Design review of a minibinder against a cyanobacterial metallopeptidase domain

The target is a peptidase metallopeptidase domain-containing protein from Cyanobacteriota, possibly a single domain of it.

Target sequence: MQVDPCPPVQAQQIRTDPLRRSDLTNAPGYGSRLAISSSGFPVLPRWCVWVQPAQSVEPNRWERRWFGAVDRALDEWSAVLPIIRVDDPERAHIRVERRRPPRRRLADGWRASNGRSVLQVLEVQRQGVWRLEPQVTVMVSPELRAESQQATALHELGHAFGLWAHSLVPSDAMAPVQGASPVLKLSPRDQRTLEWMRQQPSQFGLPLSPTP

Starting design: MSEPRYINGKLVADSGIYHPDADELLSAETLDEFEDAVKKYGAELIEEGVLDPEDIAEAKREVRERNR

Predicted complex (target, then binder):
Amino acid sequence: MQVDPCPPVQAQQIRTDPLRRSDLTNAPGYGSRLAISSSGFPVLPRWCVWVQPAQSVEPNRWERRWFGAVDRALDEWSAVLPIIRVDDPERAHIRVERRRPPRRRLADGWRASNGRSVLQVLEVQRQGVWRLEPQVTVMVSPELRAESQQATALHELGHAFGLWAHSLVPSDAMAPVQGASPVLKLSPRDQRTLEWMRQQPSQFGLPLSPTP
Amino acid sequence: MSEPRYINGKLVADSGIYHPDADELLSAETLDEFEDAVKKYGAELIEEGVLDPEDIAEAKREVRERNR
Repeated sequence: MQVDPCPPVQAQQIRTDPLRRSDLTNAPGYGSRLAISSSGFPVLPRWCVWVQPAQSVEPNRWERRWFGAVDRALDEWSAVLPIIRVDDPERAHIRVERRRPPRRRLADGWRASNGRSVLQVLEVQRQGVWRLEPQVTVMVSPELRAESQQATALHELGHAFGLWAHSLVPSDAMAPVQGASPVLKLSPRDQRTLEWMRQQPSQFGLPLSPTP
Repeated sequence: MSEPRYINGKLVADSGIYHPDADELLSAETLDEFEDAVKKYGAELIEEGVLDPEDIAEAKREVRERNR
């Protein structure tokens, strides 16, 4: 019998488990800034990722540009994380959408972000087993140049993979401010922070207790 | 930009500032579409500091290159 690495959702419900800044001592990089839940960091040992497909069988050049940018960002993360691409959003922990984020109020008016990541903590049933899982939607704007789309996708996927904080170093993928040159690669600090976070105890991805 | 924060019970983080008029200009596929967007929004985008004239010139070159 073949084990399905990305089985579809059978049922789910919201788990109220808010994330708060960890402030852990001895964390490398920006690990002390990472948000954590009472159940641990919202990470999985393996990630099933869905990327929104083209509207038609043949993508137009703007869609191809966007897909290329997202693919290159995922390739960079796949060097340090087990990632499986899935063609069904019901099989995914992360859903990457080609769309502009909702507008937000700033001091000088309403503006939309280049990208946005949205996390919900869920109890999810797959193949008859309930597990604690992060569910993340990643939005990457279609109206950016290819390198800006790639940098945005790289950054937002970092949130999706569990890095819910920003680095103070402008050359890191998780820096809050896009500099004059887009960041297209994970820095050594991004990698050290990620590796440390994934080694911390976490209940995410584990079966829930069968009762009460 | 912004630190992760809760909106309607979900944790949200953003990157970059999206401006819908700038996105229309930067995503134009033809020179006609580009010139229309510049006519509609260009002066305001420059005055508000969303784009500078060099950004617009770069965008025009990109549209021209794509339409060779």

The starting design is a 68-residue minibinder with two strands followed by three helices, and it has no reliable placement on the target. All structures and outcomes here are computed, and binding has not been measured. Each round mutates the best binder so far, called the working design, and is judged against it.

Round 1. Asp23Glu lengthens an acid in the binder's first helix, and Glu58Tyr replaces one in the third with an aromatic ring. Neither original residue has a dependable partner. Predicted binding is on a par with the working design. The variant still has no settled position, and neither mutation is kept.

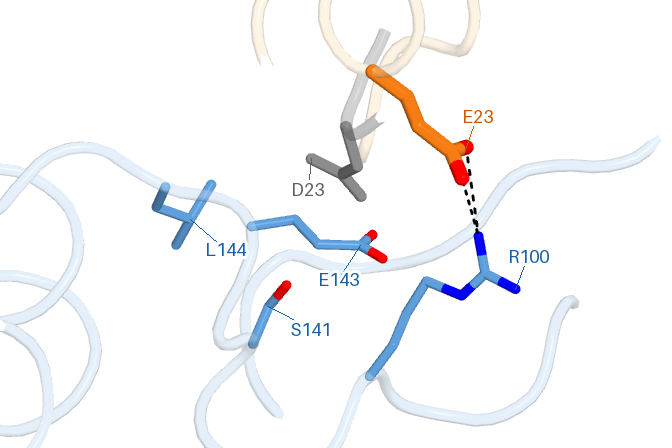
Asp23Glu near target Arg100, Ser141, Glu143 and Leu144, with the old side chain gray, the new one orange and target residues blue. Here and below, any dashes link polar atoms that lie close in one sampled model; some don't hold up in repeat predictions, and the text doesn't count them.

Round 2. Leu26Phe and Arg66Tyr put aromatic rings into the first and third helices, at positions with no established contacts. Predicted affinity stands about level with that of the working design. Placement remains uncertain, so little is learned about either site, and both mutations are dropped.

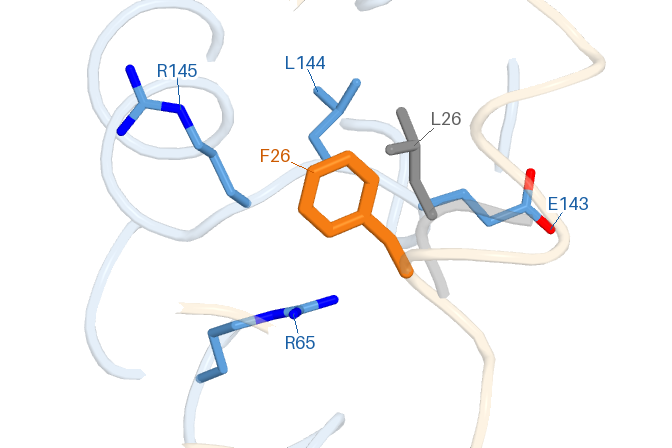
Leu26Phe near target Arg65, Glu143, Leu144 and Arg145.

Round 3. Glu62Asp shortens a third-helix acid that has no assignable partner. It leaves modelled binding much as it is. No convincing docking emerges, and the starting design stays.

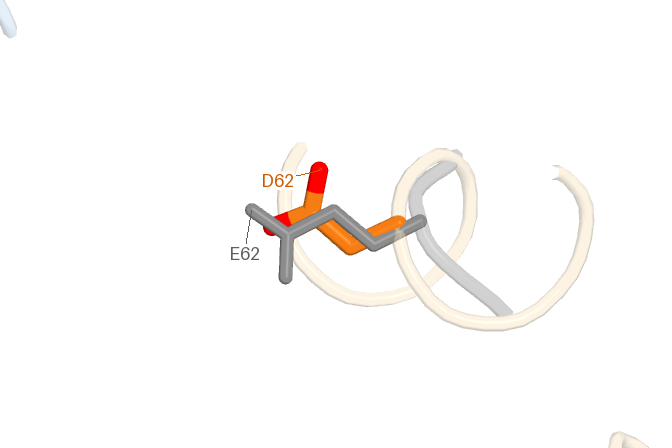
Glu62Asp, with the old binder laid onto the new pose and no target residue close enough to draw.

Round 4. Tyr6Met exchanges a first-strand ring, also without known contacts, for a flexible nonpolar chain. The predicted effect is neutral. The binder is still unplaced, and Tyr6 is retained.

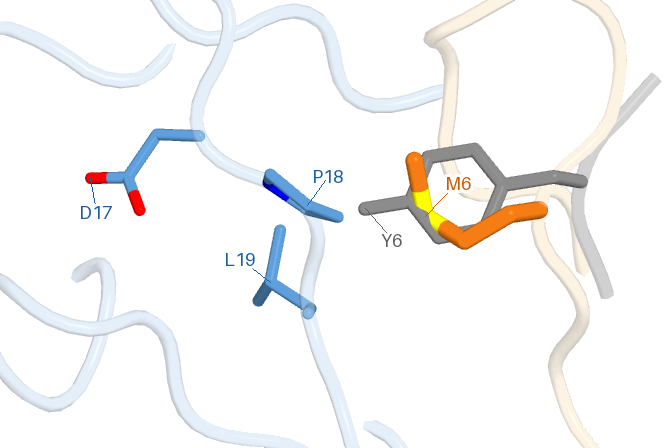
Tyr6Met near target Asp17, Pro18 and Leu19.

Round 5. Tyr18Glu adds an acid to the loop after the second strand, and Glu62Asp is tried again. Neither old residue has a defined contact. The result is a large gain in predicted binding. The binder now docks convincingly, with Glu18 forming a salt bridge to target Arg104 and Asp62 forming one to target Arg61. Acids plausibly suit this arginine-rich surface. Since Glu62Asp alone made no difference, Glu18 appears necessary to the gain, though it may need Asp62 as well. Both mutations enter the working design.

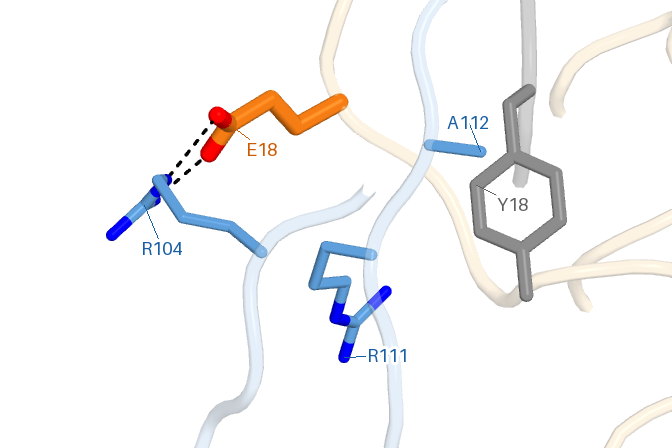
Tyr18Glu with target Arg104, Arg111 and Ala112, the old binder laid onto the new pose.

Round 6. Lys10Gln changes a second-strand residue lying against target Val118 and Gln120. Glu48Arg reverses a second-helix charge that only grazes target Gly179 and Ala180. Predicted affinity stands above that of the working design. Gln10 stays against Val118 and hydrogen-bonds to Gln120, while Arg48 sits near the like charge of target Arg111. The hydrogen bond could help, but the contacts suggest no benefit from Arg48, and neither mutation is tested alone. Both carry forward.

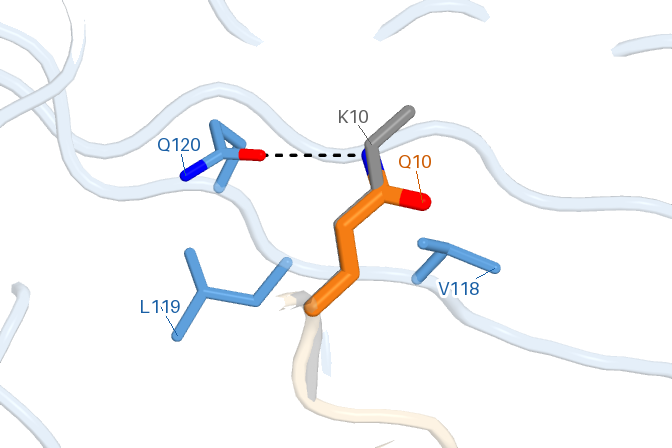
Lys10Gln with target Val118, Leu119 and Gln120.

Round 7. Leu11Phe enlarges a second-strand residue that nestles against target Leu19, Leu119 and Trp164 and pairs its backbone with Leu119. Leu51Gln makes polar a loop residue that brushes target Glu143 and Arg145. The pair greatly weakens modelled binding. Phe11 keeps the leucine's contacts and also reaches target Ala35, and Gln51 hydrogen-bonds to the Glu143 backbone, but binder Gln10 loses its bond to Gln120. The ring may crowd the strand pairing, or position 51 may need to stay nonpolar. Both mutations are discarded.

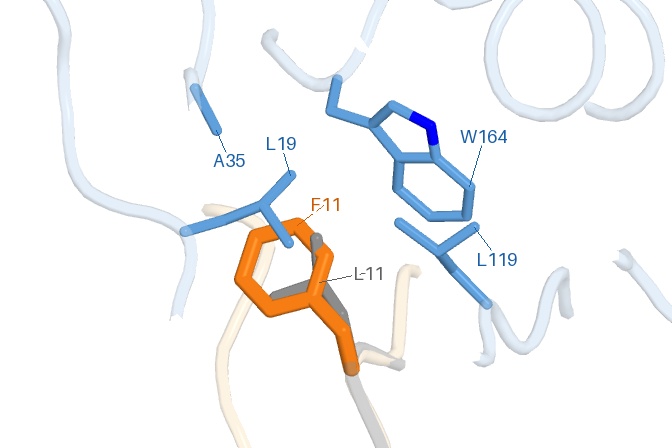
Leu11Phe with target Leu19, Ala35, Leu119 and Trp164.

Round 8. Arg64Glu reverses a third-helix charge that makes no lasting contact with the target. The predicted effect is neutral. Glu64 finds no partner either, suggesting that extra negative charge does little away from the interface. Arg64 stays.

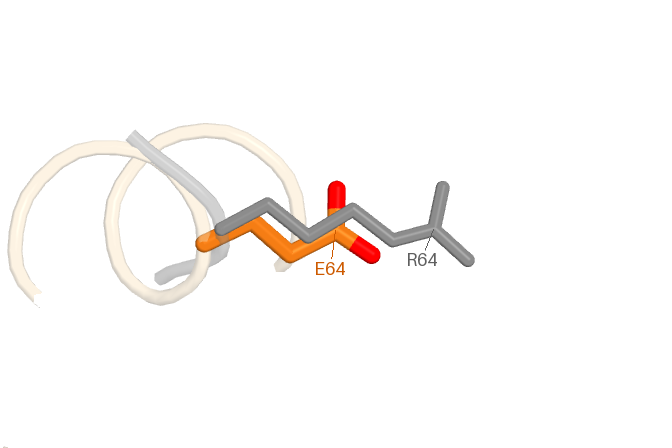
Arg64Glu, with no target residue close enough to draw.

Round 9. Glu18Leu removes the loop acid that bridges to target Arg104 and rests against Arg111. Gly49Asp adds a side chain where the binder's backbone hydrogen-bonds to target Arg145 and Ser148. The result is a large loss of predicted binding. Leu18 takes over the contacts that binder His19 made with target Ala112, and binder Ser15 loses its bond to target Gly115. Asp49 gains a salt bridge to Arg145 but gives up Ser148. Binder Asp14 now reaches Arg104, so the loop seems to have slipped without its acidic anchor, although losing the glycine may also matter. Neither mutation is kept.

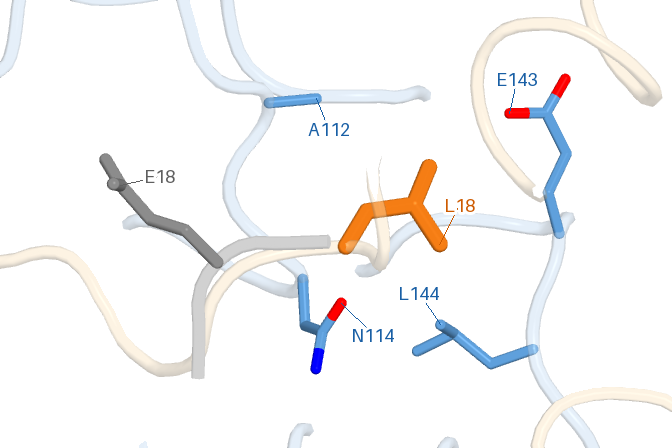
Glu18Leu with target Ala112, Asn114, Glu143 and Leu144, the old binder laid onto the new pose.

Round 10. Leu26His alters a first-helix residue lying against target Trp62 and Glu143. Predicted affinity falls far below that of the working design. His26 touches Glu143 but not Trp62. Further along the binder, Asp52 leaves target Arg145 and Glu58 loses its salt bridge to target Arg61. A polar ring probably fits this spot less well than leucine and unsettles the neighbouring contacts. Leu26 stays.

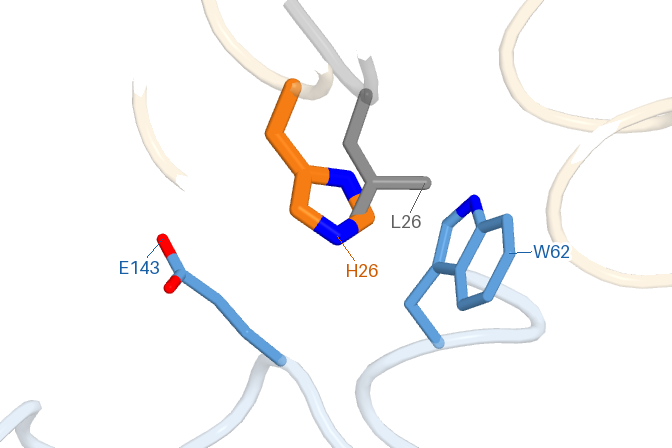
Leu26His with target Trp62 and Glu143.

Round 11. Glu3Tyr changes a residue near the binder's N-terminus that skims target Arg33 and His166. Asp14Ser removes the second-strand acid paired with target Arg116. Together they sharply weaken modelled binding, and the binder no longer has a reliable placement. Loss of the salt bridge is the likelier cause, but the tyrosine cannot be ruled out. Both are rejected.

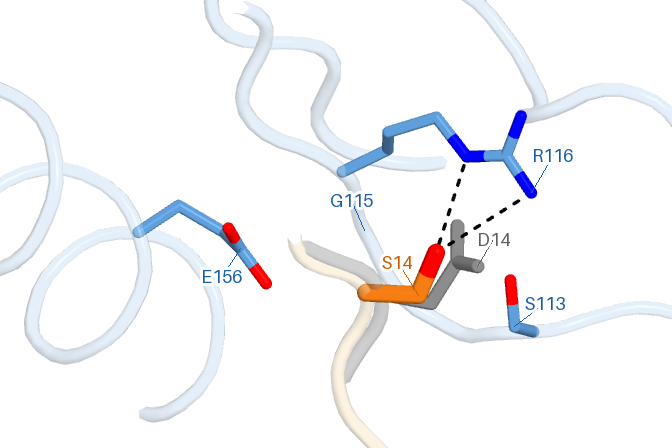
Asp14Ser near target Ser113, Gly115, Arg116 and Glu156.

Round 12. Tyr6Asn shrinks a first-strand residue that covers target Pro18 and hydrogen-bonds to the Leu19 backbone. Glu58Tyr removes a third-helix acid that bridges to target Arg61. The predicted effect is a reduction in binding. Asn6 keeps the hydrogen bond but leaves Pro18, and Tyr58 lies against target Arg61 and Trp62. Binder Asp55 picks up a salt bridge to Arg61, while Asp62 loses its own. Either the lost ring contact or the rearranged charge pairs could be responsible. The working design is unchanged.

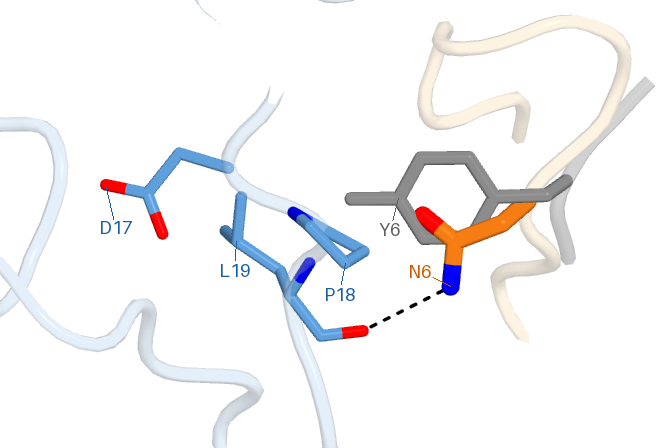
Tyr6Asn with target Asp17, Pro18 and Leu19.

Round 13. Ala22Leu enlarges a loop residue, just before the first helix, that hardly reaches target Glu143. The result is a gain in predicted binding. Leu22 sits against Glu143, and binder Asp21 and Asp23 are no longer close to that like charge. Asp23 gains a salt bridge to target Arg103, and binder Leu51 meets target Trp62. The leucine probably fills a gap and turns the nearby acids toward better partners. It joins the working design.

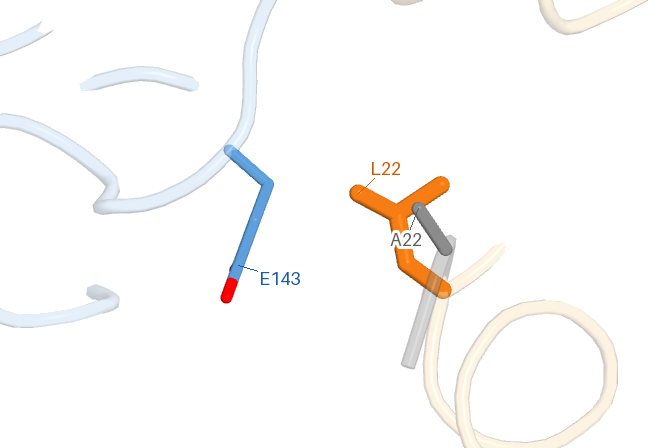
Ala22Leu with target Glu143.

Round 14. Gln10Lys restores the original lysine where glutamine touches target Val118 and hydrogen-bonds to Gln120. Lys60Arg changes a third-helix residue with no persistent contact. Predicted affinity stands about level with that of the working design. Lys10 rests against both target residues without the hydrogen bond, and Arg60 remains unengaged. That bond therefore looks dispensable, which makes it a doubtful explanation for round 6. Neither mutation is adopted.

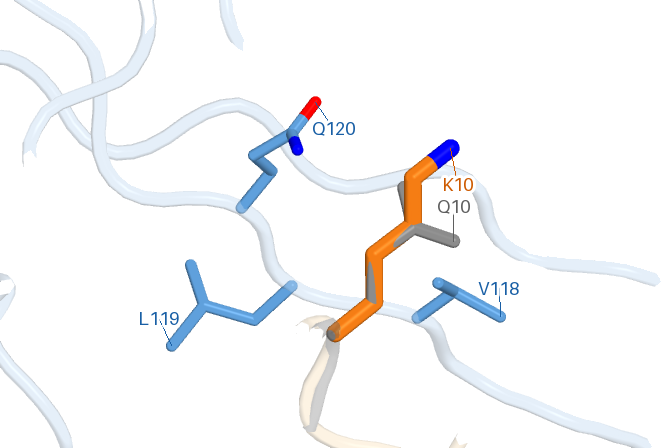
Gln10Lys with target Val118, Leu119 and Gln120.

Round 15. Arg5Glu reverses a first-strand charge near target Arg116. Asp23Ile removes the first-helix acid that bridges to target Arg100 and Arg103. The pair greatly weakens modelled binding. Glu5 forms a salt bridge with target Arg104, but Ile23 only grazes Arg103 and Ala112. Binder Glu18, Asp21 and Asp52 also lose their packing against target Arg111, Arg103 and Arg145, respectively. Losing Asp23 plausibly loosens this region, though Glu5 might also pull the binder out of position. Both are dropped.

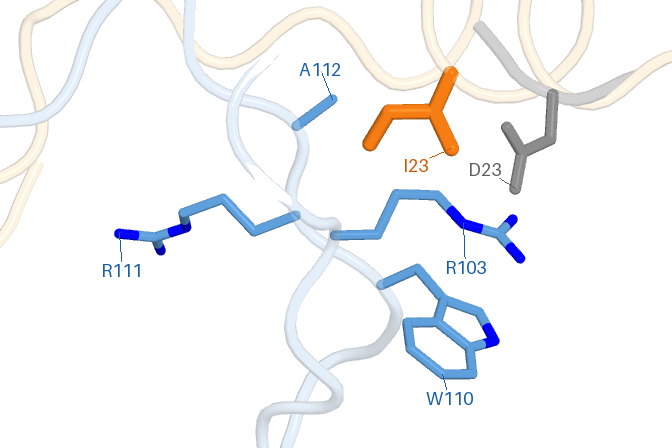
Asp23Ile with target Arg103, Trp110, Arg111 and Ala112, the old binder laid onto the new pose.

The best design overall comes from round 13 and carries Lys10Gln, Tyr18Glu, Ala22Leu, Glu48Arg and Glu62Asp. It has a confidently modelled interface and is predicted to bind far better than the start.

Final design: MSEPRYINGQLVADSGIEHPDLDELLSAETLDEFEDAVKKYGAELIERGVLDPEDIAEAKRDVRERNR

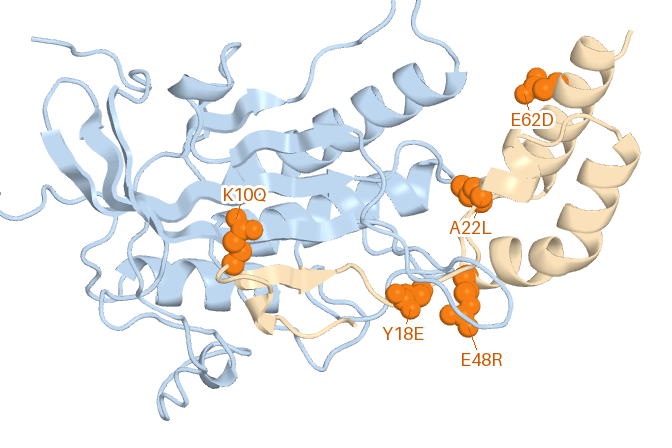
The final complex, with the target pale blue, the binder pale orange and side chains that differ from the start as orange spheres.

The predictions favor a binder that places acids opposite the target's arginines: Asp14 at Arg116, Glu18 at Arg104, Asp21 and Asp23 at Arg100 and Arg103, and Glu58 and Asp62 at Arg61. Glu18 has the strongest support, while Asp21 is never varied and the others are changed only in pairs once the binder is docked. The models also pair the binder's second strand with target Ser117 and Leu119, setting Leu11 against Leu19, Leu119 and Trp164, with Tyr6 over Pro18 nearby. Single mutations favor leucine at binder positions 22 and 26, beside target Glu143. Position 10 accepts glutamine or lysine, and positions 60 and 64 appear to matter little.

The predictions argue against histidine at 26 and against stripping acids from the interface. Less certainly, they disfavor more bulk at 11, a smaller residue at 6, a polar one at 51 and replacing Gly49. A new salt bridge is not enough if the established contacts shift to make room for it.